The target is a Roadblock/LC7 domain-containing protein from a Thermoplasmatota archaeon.

Target sequence: MSTASSIEKILEDVKDDQEISDATLVSRSGTHIAGDVPEKAHRETYVAMSAILLGSAETATSELEDQLAYVLVELDNSRILIEDSGPSAILVLRLEEGADLEDILETTKQPIKDIQRSL

Starting minibinder: NRKVTVHIKAKKHDIKIESDADEFSPEFLLDYFDENRERFKDRGFDVEFLKDAIKKFKKQLKEEDEDDDDEVYAQAVAVAAIVPFIKKKRKKK

This is the structural model for those sequences.
Amino acid sequence: MSTASSIEKILEDVKDDQEISDATLVSRSGTHIAGDVPEKAHRETYVAMSAILLGSAETATSELEDQLAYVLVELDNSRILIEDSGPSAILVLRLEEGADLEDILETTKQPIKDIQRSL
Amino acid sequence: NRKVTVHIKAKKHDIKIESDADEFSPEFLLDYFDENRERFKDRGFDVEFLKDAIKKFKKQLKEEDEDDDDEVYAQAVAVAAIVPFIKKKRKKK
């Protein structure tokens, strides 16, 4: 079983909840690993900016001597959730407007563990 | 005016930052990255690749008069909003 096939399956399963429109796995260097990006987004820019955003949020929490759990960004009807998926990867989720954040955070715990095992 | 809201959740802290998206400058990201390149490098980021991505984003904004990349724009404004927070916390150390 290939690593890429396993990760794509995990991301598709995450999206089968109709509250998530796009699921992207991004390297901490800002490159695409797996999954889709929003239709109108430029892929390379979207994934690079996700990595920069996570890195900036990690910096902010380290100034507080704390550990980042997640970042949520909202503009108009767009909501982007970024979750740390281990030392190699970042999970980026574009949420539908009515999505329940707490439910999504709970249901993505196991997929994140599965992704970490596959990398 | 369009507002970007950034929620940063940590183990002990819950941070909320609001910023005005219409006053964003992509040149800010390049300067920010140059000023902080060693910190990003120490955390495993490919600094030169990310800087090139920021340059591509800046070029895309000039060529695109539509807001088709709302998600990328929101992410960029969020980074710009976080930086003053970092600087403020460093001064209190």

Nothing here is measured in a lab: every structure and every outcome is a computer prediction.

Trial 1. With the starting design as the reference, what do L50F in binder helix 2 and A78P in helix 3 do?

Result: The pair is predicted to be very harmful. Phe50 keeps leucine's contact with target Ile52 but loses Ala48, while Pro78 gives up alanine's packing against target Leu53 and Val73. The binder shifts. Proline may distort helix 3, though neither swap is tested alone.

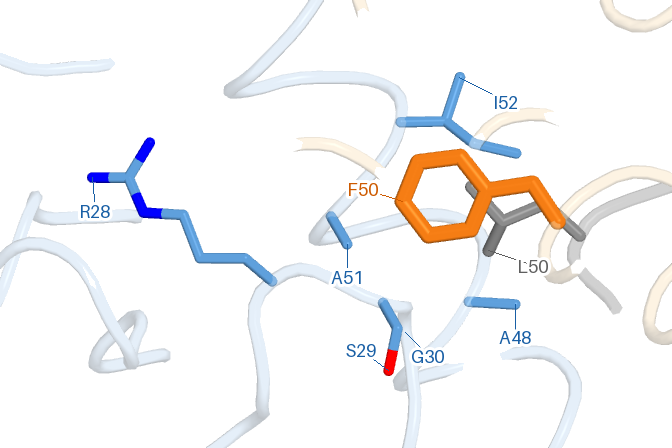
L50F, with the old side chain gray, the new one orange, and target residues including Ala48 and Ile52 blue. The close-ups each come from a single predicted structure, whose polar contacts are dashed; the discussion ignores those that don't recur across predictions.

Trial 2. What if strand 1 takes V6Y and helix 1 takes R43F?

Result: These swaps are predicted to be harmful. Val6 only grazes the target, whereas Tyr6 presses against target Leu53 and Val71 and hydrogen-bonds to the backbone of Leu53 and Ala57. Position 43 makes little contact either way. The binder docks differently, perhaps to accommodate the rings, so added contacts need not mean a better fit.

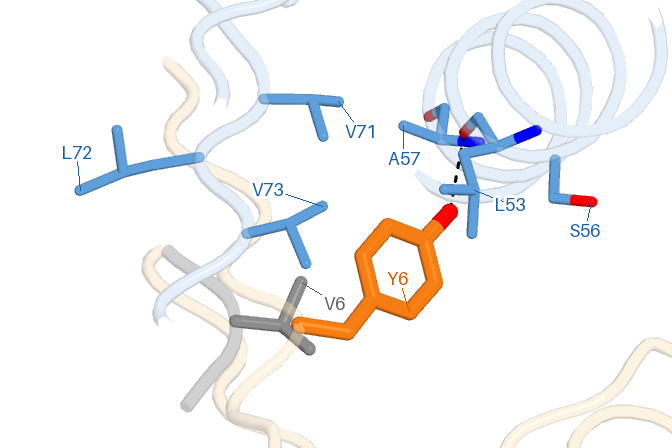
V6Y beside target Leu53, Ala57 and Val71.

Trial 3. How do D68Q, in the loop before helix 3, and R90H, late in that helix, fare?

Result: Together they are predicted to be harmless, without improving on the reference, which stays. Gln68 loosens aspartate's contact with target Lys40, and His90 loses arginine's salt bridge to target Glu63. Both interactions appear dispensable.

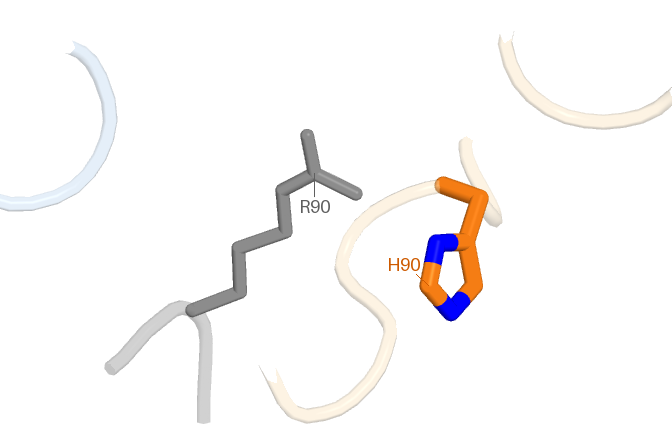
R90H, with the old binder overlaid on the new pose and no target residue near enough to draw.

Trial 4. Does K11H, in the loop after strand 1, matter?

Result: The swap is predicted to be neutral and is not kept. Like lysine, His11 hydrogen-bonds through its backbone to target Asp66 and Gln67, and it adds packing against Gln67. Backbone bonds probably make this position tolerant of different side chains.

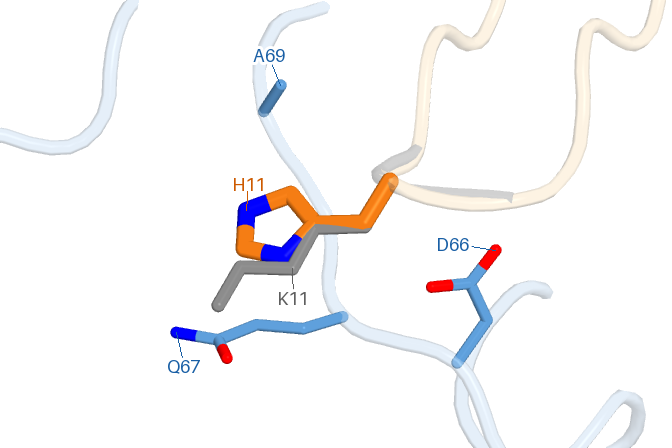
K11H near target Asp66, Gln67 and Ala69.

Trial 5. What follows from pairing the loop swap D68P with A78E in helix 3?

Result: The predicted effect is strongly harmful. Pro68 loses the contact with target Lys40. Glu78 still meets target Leu53 and hydrogen-bonds to Ser50, but leaves Val73. Burying a charge where alanine fits against hydrophobic residues may cost more than the bonds repay, although the proline could also contribute.

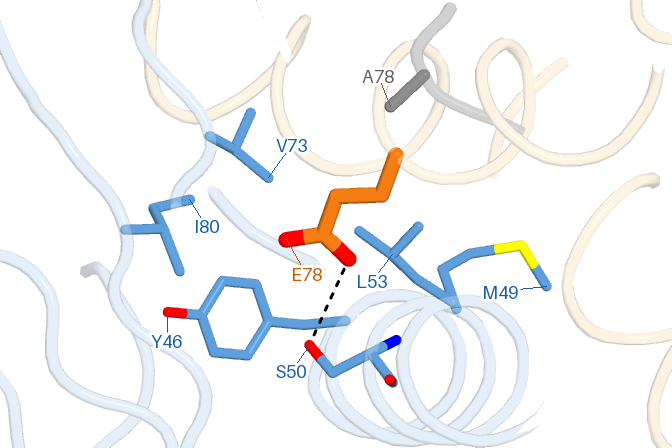
A78E near target Ser50, Leu53 and Val73, with the old binder overlaid on the new pose.

Trial 6. What happens with F40P in helix 1 and F49L in helix 2?

Result: This combination is predicted to be harmful. Phe40 rests on target Ile52 and Gly55, and Phe49 on target Gly30 and Thr31. Their replacements hold neither patch, and the binder shifts. Lost aromatic packing and a helix disturbed by proline are both plausible causes.

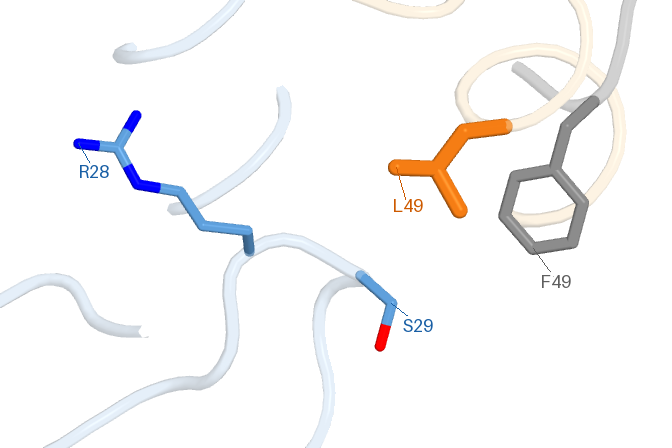
F49L near target Arg28 and Ser29, with the old binder overlaid on the new pose.

Trial 7. What does removing one carbon in helix 3, through I86V, do?

Result: It is predicted to be harmless, and the reference stands. Val86 covers target Thr59 and Ala60 as isoleucine does, so the smaller branched side chain seems sufficient.

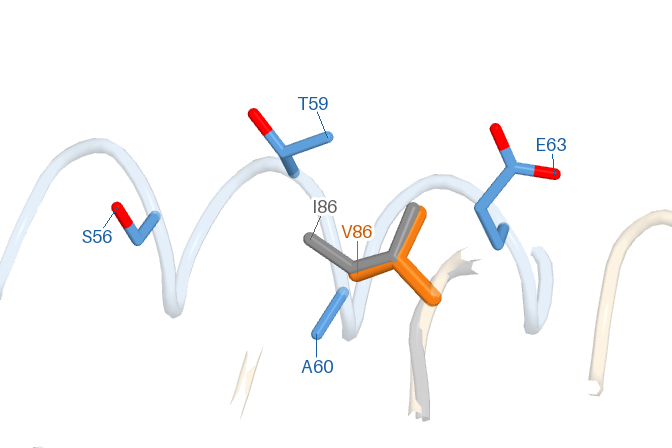
I86V beside target Thr59 and Ala60.

Trial 8. How does the design respond to A74M in helix 3?

Result: The prediction is neutral, so alanine stays. Ala74 touches only target Leu75, while the long, flexible Met74 also reaches target Val73, Glu74, Ser78 and Ile80. The contacts do not explain why this extra packing brings no gain.

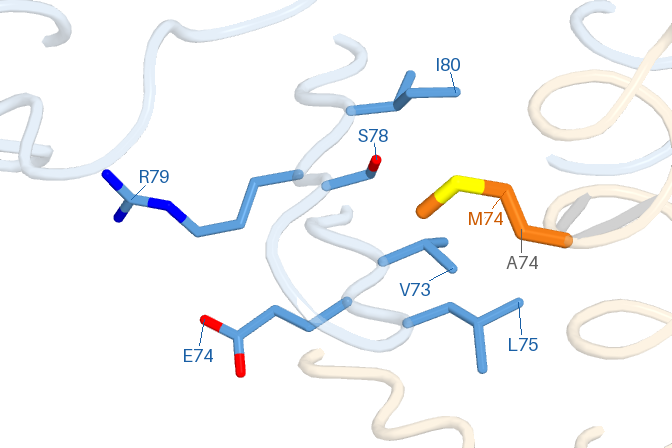
A74M among target Val73, Leu75, Ser78 and Ile80.

Trial 9. What about D68G in the loop before helix 3?

Result: Glycine is predicted to be harmless, but is not adopted. It only brushes target Lys40 and Ala41, where aspartate leans on Lys40. As in trial 3, the acidic side chain seems to add little.

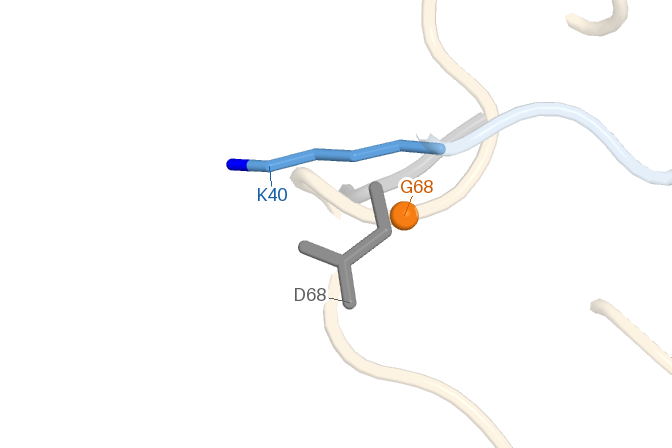
D68G beside target Lys40.

Trial 10. What does a polar ring in helix 3, from I86H, change?

Result: The swap is predicted to be neutral, leaving the starting design as the reference. His86 trades isoleucine's packing against target Thr59 and Ala60 for contact and a hydrogen bond with Glu63. The gain may offset the loss.

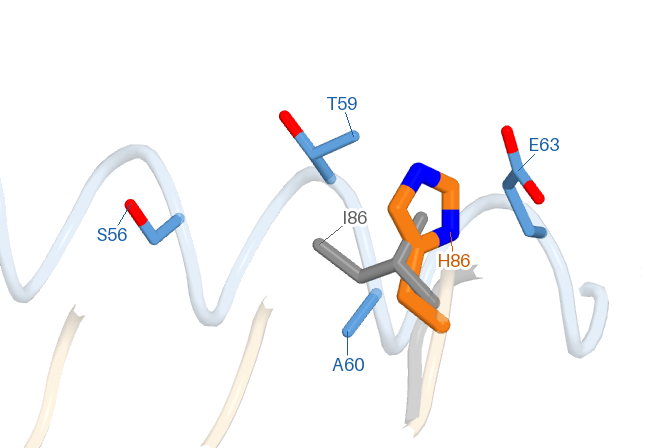
I86H near target Thr59, Ala60 and Glu63.

Trial 11. What is the effect of Q75L in helix 3?

Result: Leucine is predicted to be helpful, and this design becomes the reference. Binder Gln75 lies among target Tyr46, Met49, Leu53 and Ile80, hydrogen-bonding to Ser50. Leucine gives up that bond and the Leu53 contact, but nestles against Tyr46, Met49, Ser50 and Ile80. This largely hydrophobic pocket probably prefers a nonpolar side chain to an amide that must shed water to enter.

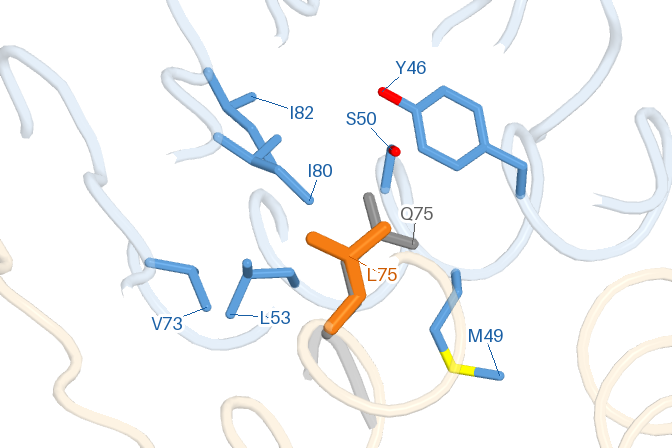
Q75L among target Tyr46, Met49, Ser50 and Ile80.

Trial 12. With Q75L in place, how does F40L in helix 1 fare?

Result: The swap is predicted to be harmful. Phe40 lies against target Gly55, whereas Leu40 finds no lasting contact. Binder Tyr32 also loses its hydrogen bond to target Ser56. Glycine leaves an open patch on the target helix, which a broad ring may cover better than leucine can.

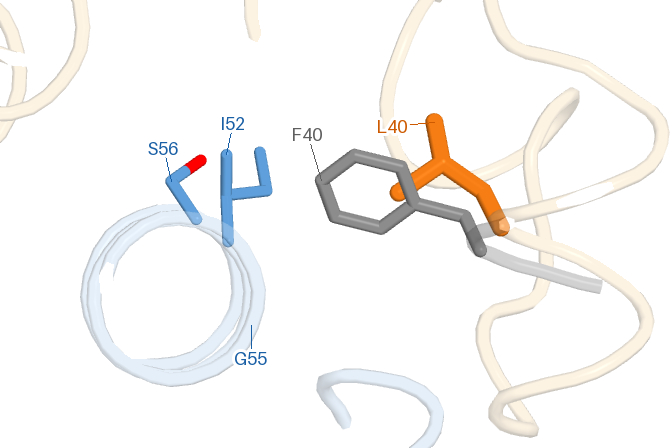
F40L near target Ile52, Gly55 and Ser56.

Trial 13. What does reversing a loop charge with K11E do?

Result: The reversal is predicted to be harmless, and is not carried forward. Glu11 sits near the like charge of target Asp66, yet retains the backbone bonds to Asp66 and Gln67. As with histidine, the backbone seems to matter most.

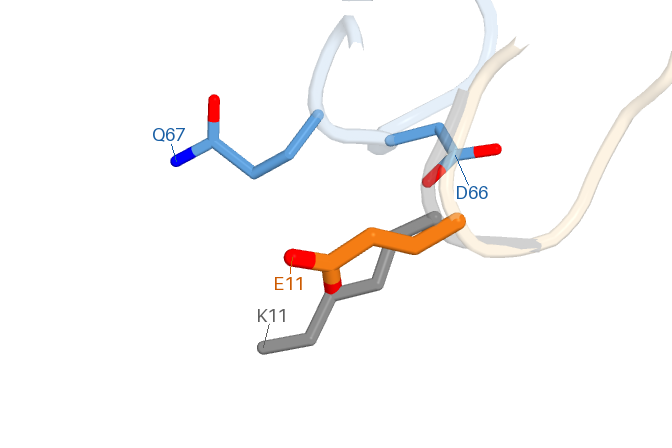
K11E beside target Asp66 and Gln67.

Trial 14. What comes of N1G at the binder's amino terminus and F45Y in the loop between helices 1 and 2?

Result: The pair is predicted to be helpful, and both swaps join Q75L in the reference. Position 1 has no stable target contact before or after. Tyr45 preserves phenylalanine's packing against target Arg28, Ala51 and Gly55, adding hydrogen bonds to Glu58 and the Gly55 backbone. The new hydroxyl is a plausible explanation, but its effect is not separated from that of N1G.

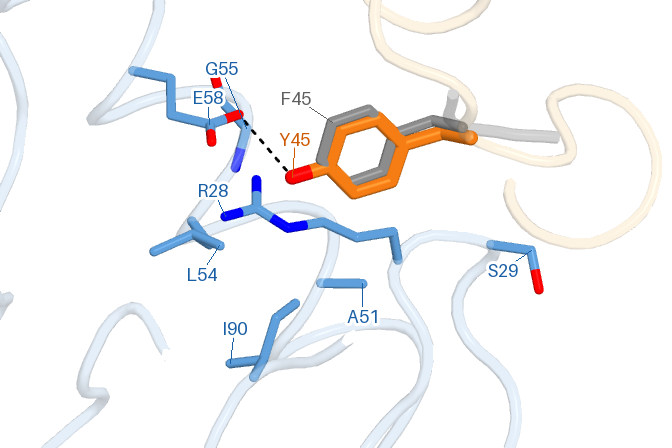
F45Y among target Arg28, Ala51, Gly55 and Glu58.

Trial 15. Does D69Q, just before helix 3, make a difference?

Result: It is predicted to be neutral, so the reference is unchanged. Asp69 hydrogen-bonds to target Lys40 and His42, while Gln69 merely skims His42. Binder Glu64 gains a hydrogen bond to that histidine, which may compensate.

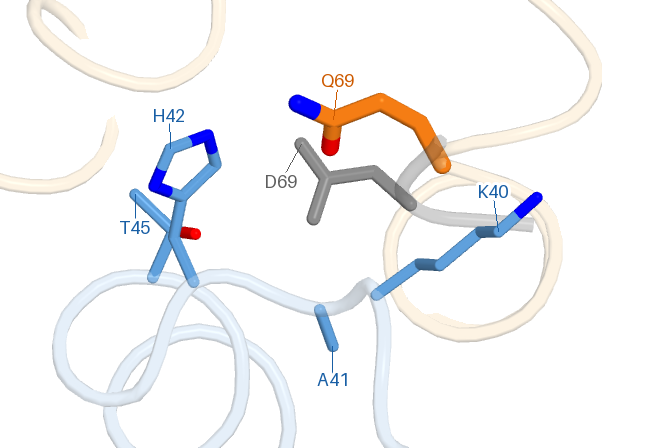
D69Q near target Lys40 and His42.

Trial 16. How does the charge reversal R43D in helix 1 play out?

Result: Aspartate is predicted to be harmful. Although Arg43 makes little contact in the starting design, in the reference it lies against target Glu58 and Thr59 and hydrogen-bonds to Thr59 and Ser62. The shorter Asp43 loses these contacts and puts a negative charge near Glu58. Lost reach and repulsion probably both count.

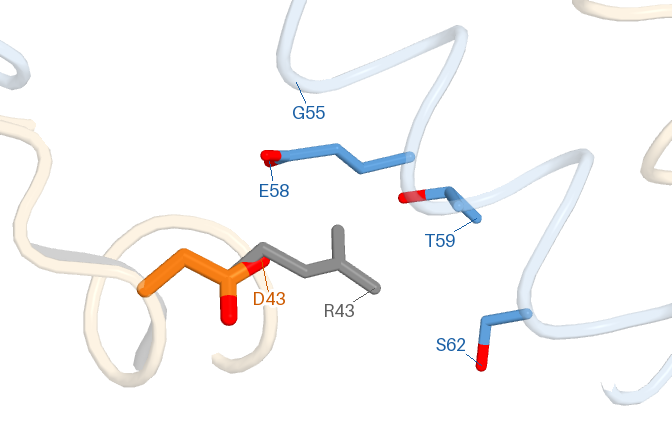
R43D near target Glu58, Thr59 and Ser62.

The best design overall comes from trial 14 and carries N1G, F45Y and Q75L. It is predicted to improve on the start, with a confidently modelled interface.

Final sequence: GRKVTVHIKAKKHDIKIESDADEFSPEFLLDYFDENRERFKDRGYDVEFLKDAIKKFKKQLKEEDEDDDDEVYALAVAVAAIVPFIKKKRKKK

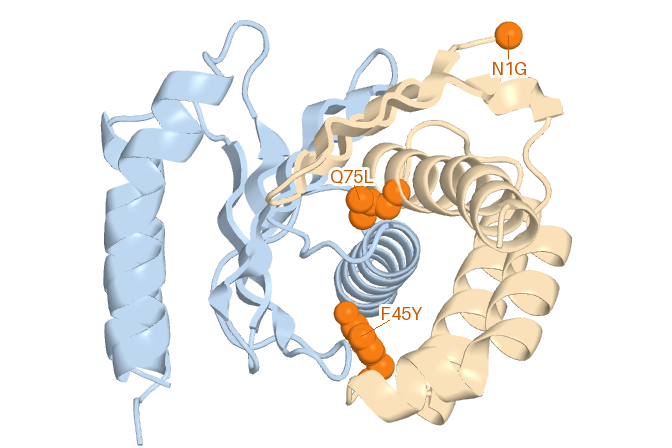
The final complex, with the target pale blue, the binder pale orange and the changed side chains as orange spheres.

The predictions favor a binder that pairs its first strand with the target strand from Ala69 to Glu74 and covers the helical face around target Met49, Ile52 and Leu53 with nonpolar side chains. On the binder, they favor leucine over glutamine at 75, phenylalanine at 40, and a long, positive arginine at 43. Tyrosine at 45 offers both packing and hydrogen bonds, and small alanine seems suited to 78, though both lessons rest on paired swaps. Binder positions 11, 69, 74, 86 and 90 tolerate the replacements tried, and 68 accepts glutamine or glycine.

The predictions disfavor shrinking binder Phe40 or placing an acid at 43, beside target Glu58. Less certainly, since these swaps come in pairs, they also argue against proline in the contacting helices, a charge at 78, a bulky ring at 6 and loss of the ring at 49.